The target is inorganic diphosphatase: MLRTWIGQSVKVVIDRPLGSQHTQHGFTYPVNYGYVPGVPAPDGEDLDAYVLGIDYPLHEFVGVCIAVIHRLDDKDDKLVLAKEGQNFTDEEILTLTAFQEQWFTPVLLRNSSTISAKSVKE

The starting minibinder is: GEEEEEEEEESERIKRIVKRLFRAGIREYRADPNMSPDEVFEKVLEAIIREFSGEELEKAIKLFNKAFAAFVAEVMDKLARRRGQ

Modelled complex:
Amino acid sequence: MLRTWIGQSVKVVIDRPLGSQHTQHGFTYPVNYGYVPGVPAPDGEDLDAYVLGIDYPLHEFVGVCIAVIHRLDDKDDKLVLAKEGQNFTDEEILTLTAFQEQWFTPVLLRNSSTISAKSVKE
Amino acid sequence: GEEEEEEEEESERIKRIVKRLFRAGIREYRADPNMSPDEVFEKVLEAIIREFSGEELEKAIKLFNKAFAAFVAEVMDKLARRRGQ
């Protein structure tokens, strides 16, 4: 289900622009971060998204979903978006999102990877 | 040297334990719709205090504060989105 986002063009609202700081905790976002309006994640909350490859703050973005971050311990999934035609390795994605994901147990989902493809049928 | 290696090894141990305690708190929060972020903070902090003392405790609290900041940011964002609905 969530893998079906990979490869699609997705519009997101950026509520945490690159460089913004969370006022109560001093936490700074090193990438643009936001959500897909009106589409709940499996946990019943809005589907969040990281935007990679843009070095200036955004308020919205239309891009291609290149991966999904699945968290094993809290069942929270997030999209990873980039400009069409822009590519990132698994390591680059995990490094760029580590500011938040380092405290959880993320697993990166990609589409049609010859090595990382997982059968959804057992 | 040997002193640097021992400090790196201890820091990795402290971080590993803090992550474990934090993740357990997150799982509890997700499972209980009535649990608040303040309750997560208190429960995890209490567990950290049981595990560490002195300088180790100071390091553990700094790591926990960073982890908790990431968690609260997500909670606050989701609450703000609900108000816009």

All structures and binding effects described here are computed predictions, not measurements.

Problem: The binder's Met76 grazes target Gln24, while its Arg81 forms salt bridges with target Asp15 and Asp48 and rests against Tyr35 and Asp46. Is the predicted effect of M76S+R81L on affinity positive, negative, or null?

Solution: Strongly negative, with no reliable binding pose. Leucine cannot pair with the aspartates, a likely cause, though the two mutations are not tested separately. The starting design remains the parent sequence, on which variants are built.

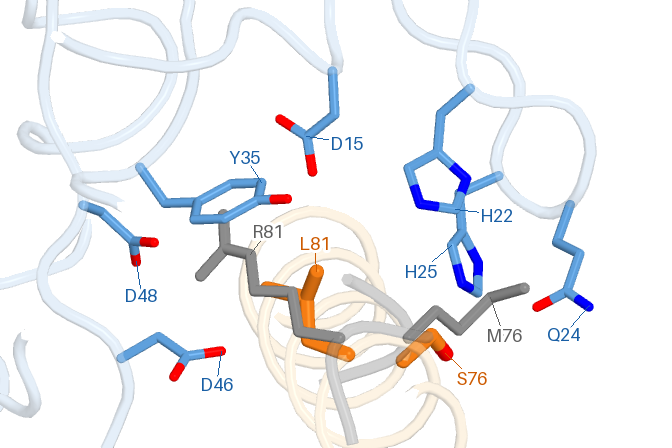
R81L and M76S near target Asp15, Gln24 and Asp48, with old side chains gray, new ones orange and target residues blue. In every panel, a dashed line is a polar contact in that particular model; some don't hold up in repeat predictions, and the text doesn't count them.

Problem: Binder Lys66 leans on target Trp103, and binder Lys78 touches target Glu45 and pairs with Asp76. Is K66Y+K78E expected to enhance or reduce affinity?

Solution: Expected to reduce it sharply, so the variant is dropped. No dependable complex emerges, perhaps because the acidic patch repels the new glutamate.

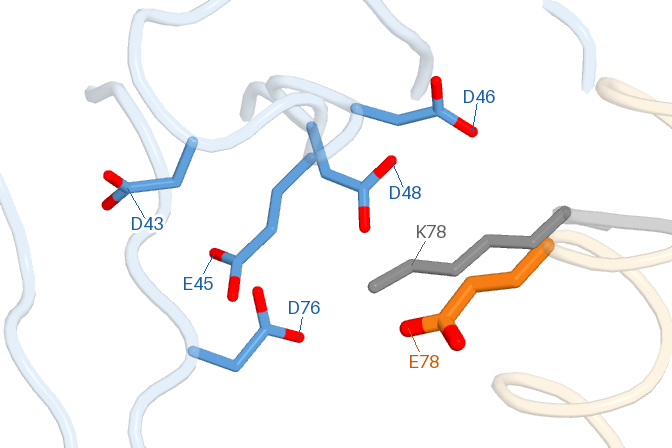
K78E near target Glu45 and Asp76.

Problem: Binder Ala70 brushes target Gln100 and Trp103, and binder Val72 sits against target His25. Is A70N+V72T likely to hurt the interaction?

Solution: No, predicted binding stays about the same, and the parent sequence stands. Asn70 contacts target Phe27, Gln100 and Trp103 and hydrogen-bonds to the Phe99 backbone, while Thr72 scarcely reaches His25. Gain and loss may cancel.

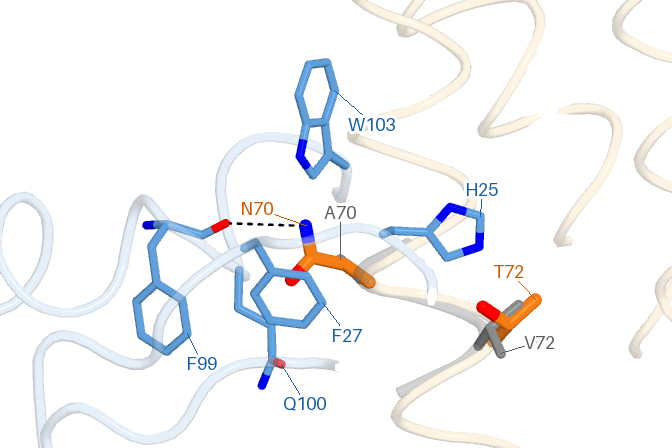
A70N and V72T near target His25, Phe27 and Phe99.

Problem: Binder Lys15 lies against target Trp103, and binder Ala73 against target His22 and Phe27. Would K15R+A73P be expected to bind less well than the parent sequence?

Solution: Yes, far weaker binding is predicted, and neither mutation is kept. The binder finds no convincing placement; proline at this particular position may distort the third helix.

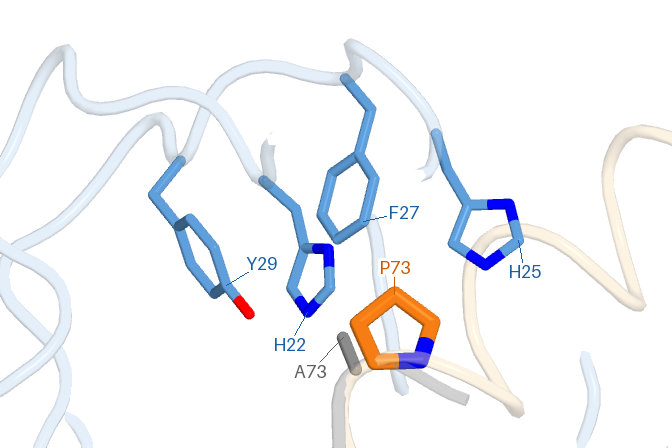
A73P near target His22 and Phe27.

Problem: Binder Arg81 bridges target Asp15 and Asp48, while the binder's terminal Gln85 has no lasting contact. Plainly, does R81Q+Q85R help or harm predicted binding?

Solution: It harms it greatly, leaving no trustworthy pose, and is discarded. Glutamine is polar but neutral, so this result and the leucine variant together suggest that position 81 needs its charge.

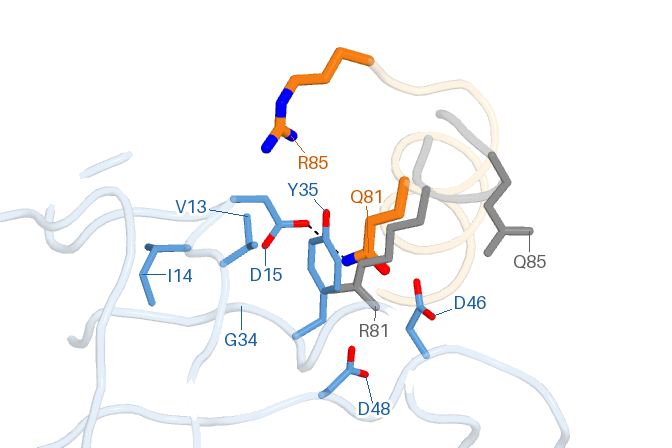
R81Q and Q85R with target Asp15, Tyr35 and Asp48.

Problem: Binder Arg23 touches target Asp73 and Phe104 and hydrogen-bonds to the Trp103 and Phe104 backbone. Binder Glu74 pairs with target Arg71 and Lys78 and hydrogen-bonds to Gln100, despite nearby Asp74 and Asp76. Does R23Q+E74Y damage modelled binding?

Solution: It does; predicted binding suffers badly, and the parent sequence stays. The pose is unresolved, but a bulky, neutral tyrosine may fit poorly among those charges.

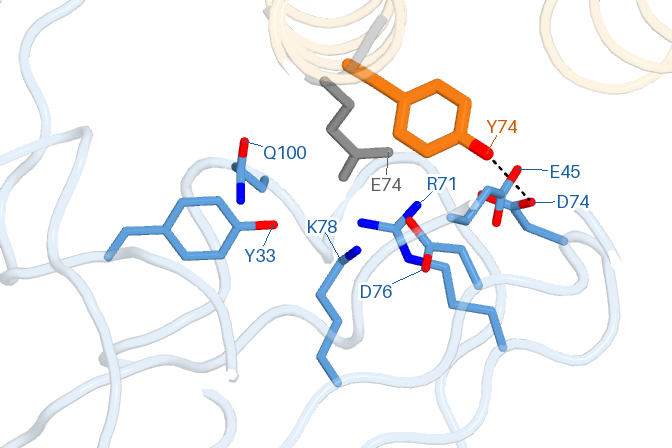
E74Y near target Arg71, Lys78 and Gln100.

Problem: Binder Phe22 nestles against target Trp103 and Phe104, and binder Glu74 reaches target Arg71 and Lys78. Is the computed effect of F22E+E74D on affinity positive, negative, or null?

Solution: Very negative, without a credible pose, so the variant is set aside. Putting a charge against aromatic rings could be responsible, as could shortening the acid at 74.

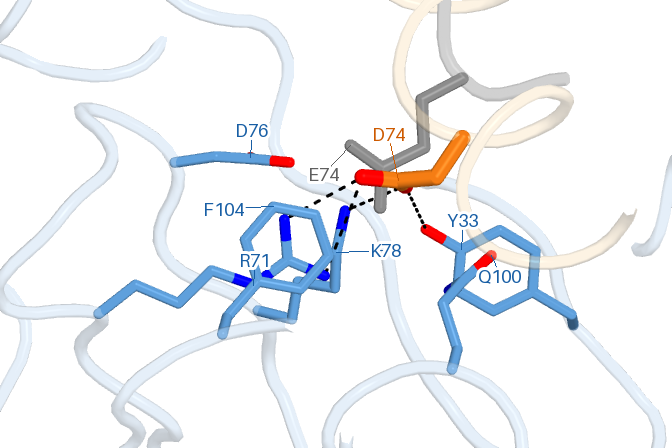
E74D near target Arg71 and Lys78.

Problem: Binder Ala73 contacts target His22 and Phe27. Binder Asp77 pairs with target Arg16 but sits close to the like-charged Asp15. Is A73S+D77A expected to be affinity-enhancing or affinity-reducing?

Solution: Expected to be enhancing, and this becomes the parent sequence. Ser73 touches target Phe27 and hydrogen-bonds to Tyr29, with a backbone hydrogen bond to Arg16 as well. Ala77 only skims Asp15 and Arg16. New hydrogen bonds and reduced repulsion may outweigh the lost salt bridge.

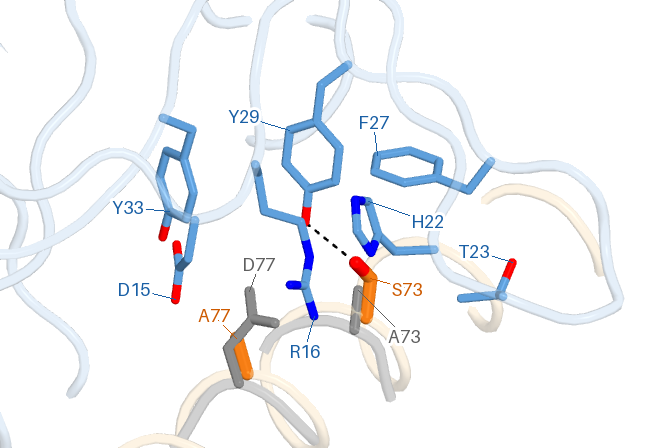
A73S and D77A near target Asp15, Arg16 and Tyr29.

Problem: Binder Arg23 and Arg30 now pair with target Asp73 and Asp74 respectively, and binder Leu63 meets target Trp103. Is R23E+R30L+L63F likely to hurt the interaction?

Solution: Yes, the predicted loss is severe, and the variant is rejected. No firm pose appears. Removing both arginines while adding an acid plausibly sets the first helix against this acidic target loop.

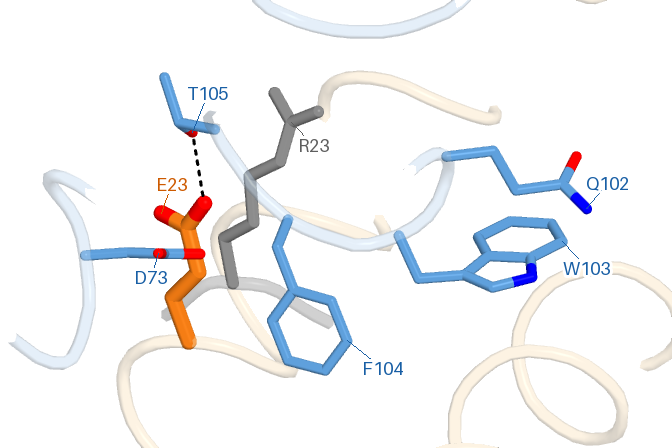
R23E near target Asp73 and Phe104.

Problem: Binder Ile26 touches target Asp74 and Phe104, binder Phe68 has no steady partner, and binder Glu74 pairs with target Arg71 and Lys78. Would weaker binding be expected from I26L+F68I+E74Y?

Solution: Yes, much weaker binding is predicted, with no settled pose, and nothing carries forward. Tyrosine at 74 is again a suspect, though it has not been tried alone.

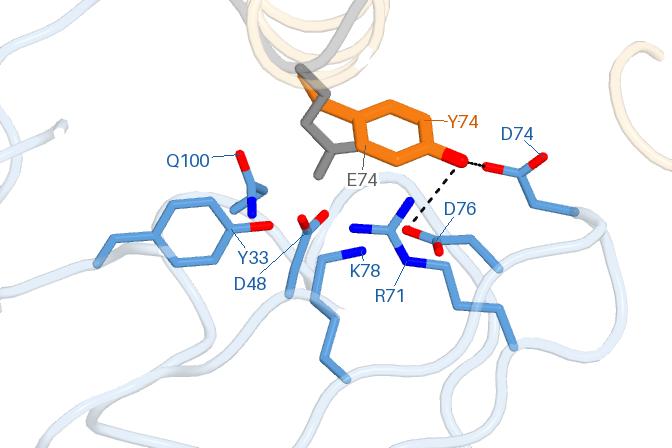
E74Y among target Tyr33, Arg71 and Lys78.

Problem: Binder Lys15 hydrogen-bonds to target Gln102 and touches Trp103, binder Ala70 meets target Phe27, and binder Met76 grazes target Arg16. Put plainly, does K15H+A70P+M76E help or harm modelled binding?

Solution: It helps, giving a new parent sequence. His15 and Pro70 keep their predecessors' contacts, and Glu76 brushes target Arg16 and His22. Binder Lys19 shifts its hydrogen bond from the backbone of target Gln102 to that of Phe104, while binder Ser73 loses target Phe27 and binder Glu74 loses target Arg71. These contacts do not clearly explain the gain.

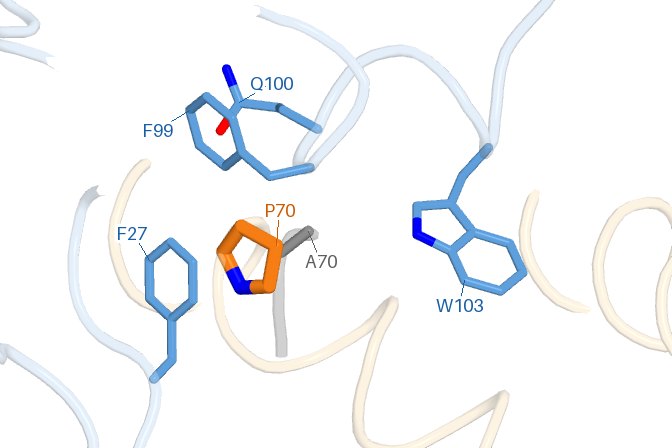
A70P near target Phe27 and Gln100.

Problem: Binder Ile26 now only skims target Asp74 and Phe104, while binder Leu63 rests on target Trp103. Does I26V+L63M damage modelled binding?

Solution: It doesn't; predicted binding improves, and both mutations are kept. Val26 settles against Phe104, and Met63 holds on to Trp103. A smaller branched residue and a more flexible one may together fit these rings better.

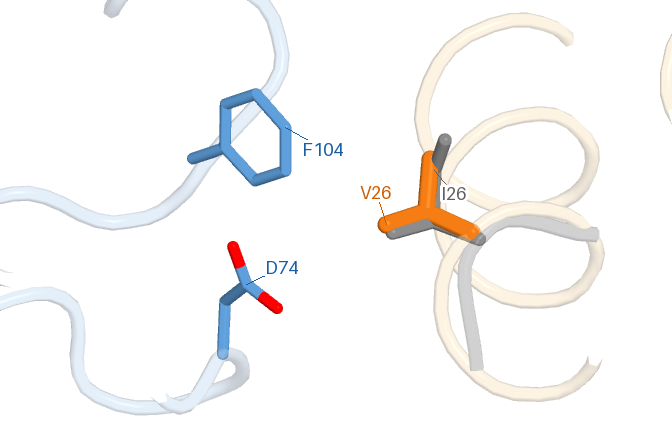
I26V near target Asp74 and Phe104.

Problem: Binder Glu12 and Glu55, in the first and third helices, make no persistent target contact. Is the predicted effect of E12A+E55K on affinity positive, negative, or null?

Solution: Essentially null, so the parent sequence stays. The replacements also lack steady contacts, which probably explains why the charge change matters so little.

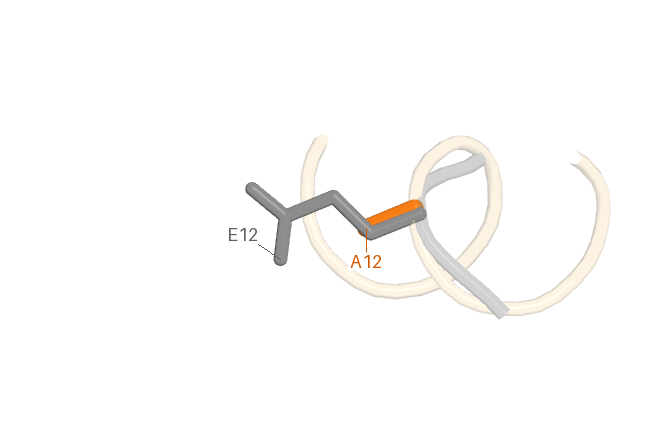
E12A, with no target residue near enough to draw.

Problem: Binder Glu76 brushes target Arg16 and His22, and binder Lys78 bridges target Asp48 and Asp76. Is E76S+K78L expected to enhance or reduce affinity?

Solution: Expected to reduce it greatly; the variant has no reliable pose and is dropped. As with K78E, losing the positive charge beside target acids is the likely cost.

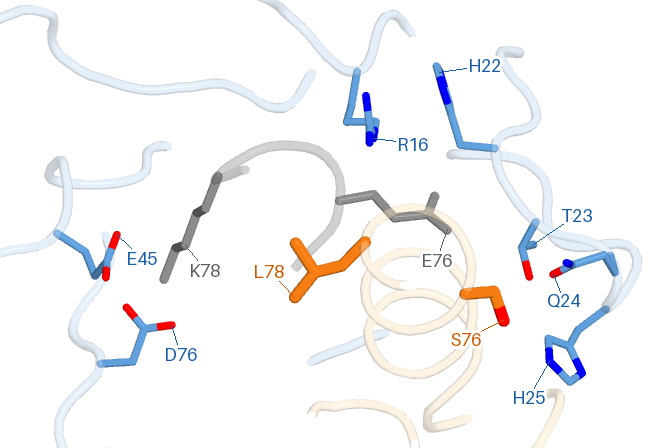
K78L and E76S laid onto the parent sequence's pose, near target Arg16, Glu45 and Asp76.

Problem: Binder Arg23 pairs with target Asp73, hydrogen-bonds to Thr105 and touches Trp103 and Phe104. Binder Lys66 now hardly reaches Trp103. Is R23V+K66E likely to hurt the interaction?

Solution: No, it is predicted to help, and it becomes the parent sequence. Val23 lies against target Asp73 and Phe104, Glu66 grazes target Phe99 and Trp103, and binder Lys19 takes over the Thr105 hydrogen bond. Compact nonpolar contact apparently suffices at 23, although either mutation could supply the gain.

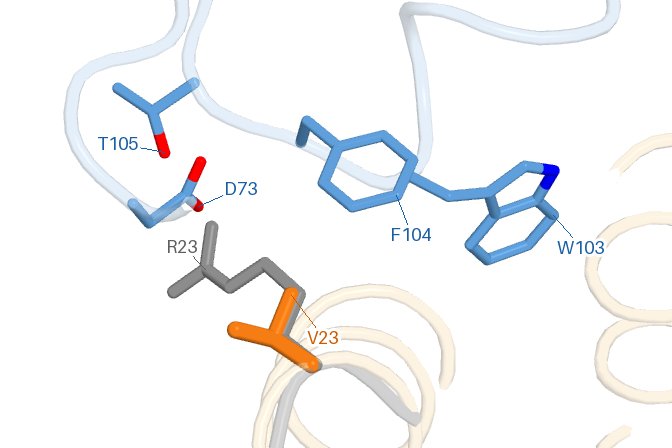
R23V near target Asp73, Phe104 and Thr105.

Problem: Binder His15 hydrogen-bonds to target Gln102, and binder Ser73 to target Arg16 and Tyr29. Binder Glu74 hydrogen-bonds to target Tyr33 and pairs with target Lys78. Would H15F+S73V+E74N be expected to bind less well?

Solution: Yes, weaker binding is predicted, and the parent sequence stands. Phe15 and Val73 touch the target without hydrogen bonds, and binder Phe68 loses target His25. Asn74 bonds to target Arg16, Tyr29 and Gln100, but the new contacts seemingly cannot repay the lost hydrogen bonds and salt bridge.

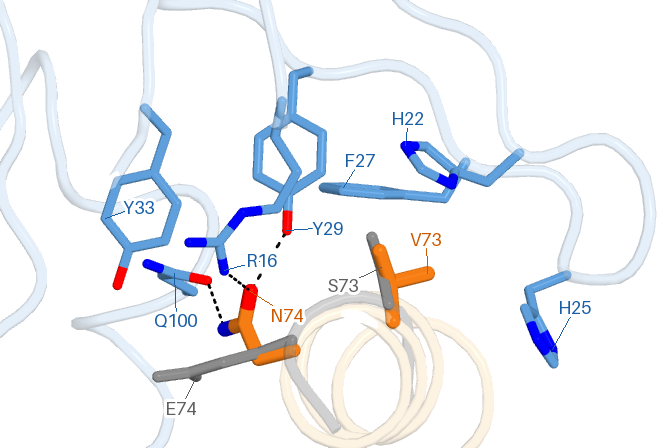
S73V and E74N near target Arg16, Tyr29 and Tyr33.

Problem: Binder Arg30 pairs with target Asp74 and Asp76, binder Phe41 has no regular target contact, and binder Ala69 meets target His25 and Phe27. Plainly, does R30E+F41I+A69P help or harm predicted binding?

Solution: It harms it greatly and is not kept. Pro69 preserves alanine's contacts and Ile41 makes none, but Glu30 loses both salt bridges and faces target Asp74. Charge reversal is the likeliest cause.

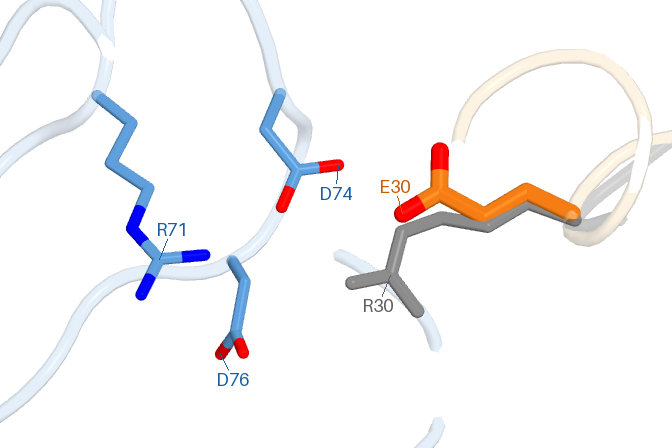
R30E near target Arg71, Asp74 and Asp76.

The best design combines A73S+D77A, K15H+A70P+M76E, I26V+L63M and R23V+K66E, and is predicted to bind far better than the start: GEEEEEEEEESERIHRIVKRLFVAGVREYRADPNMSPDEVFEKVLEAIIREFSGEELEKAIKMFNEAFAPFVSEVEAKLARRRGQ

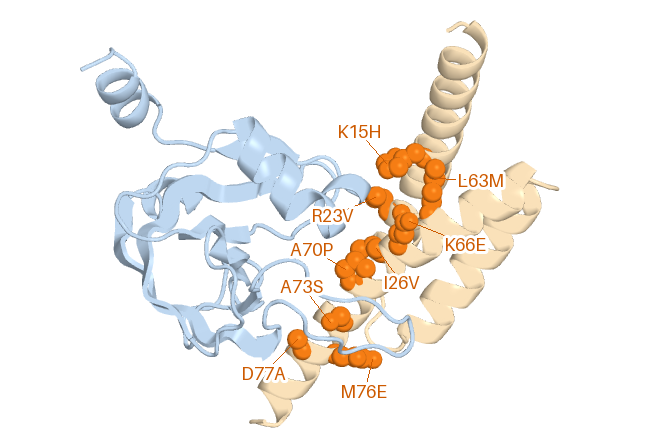
The final complex, with the target pale blue, the binder pale orange and side chains changed from the start as orange spheres.

The predictions favor positive binder residues facing the target's acids: Arg30 at Asp74 and Asp76, Lys78 at Asp48, Arg81 at Asp15 and Asp48, and the unmutated Arg82 at Glu45. Over target Trp103 and Phe104, they favor nonpolar cover from binder Phe22, Val23, Val26, Met63 and Ala67, edged by hydrogen bonds from His15 and Lys19. Binder Phe68, Ala69 and Pro70 cover target His25 and Phe27, followed by a small hydrogen-bonding serine at 73, glutamate at 74 and a small neutral residue at 77.

Because mutations come in groups, each positional lesson is an inference. The predictions argue against removing positive charge at binder positions 30, 78 or 81, charging 22, or replacing Glu74. Proline seems to depend on position: it is accommodated at 70, but accompanies large predicted losses at 69 and 73.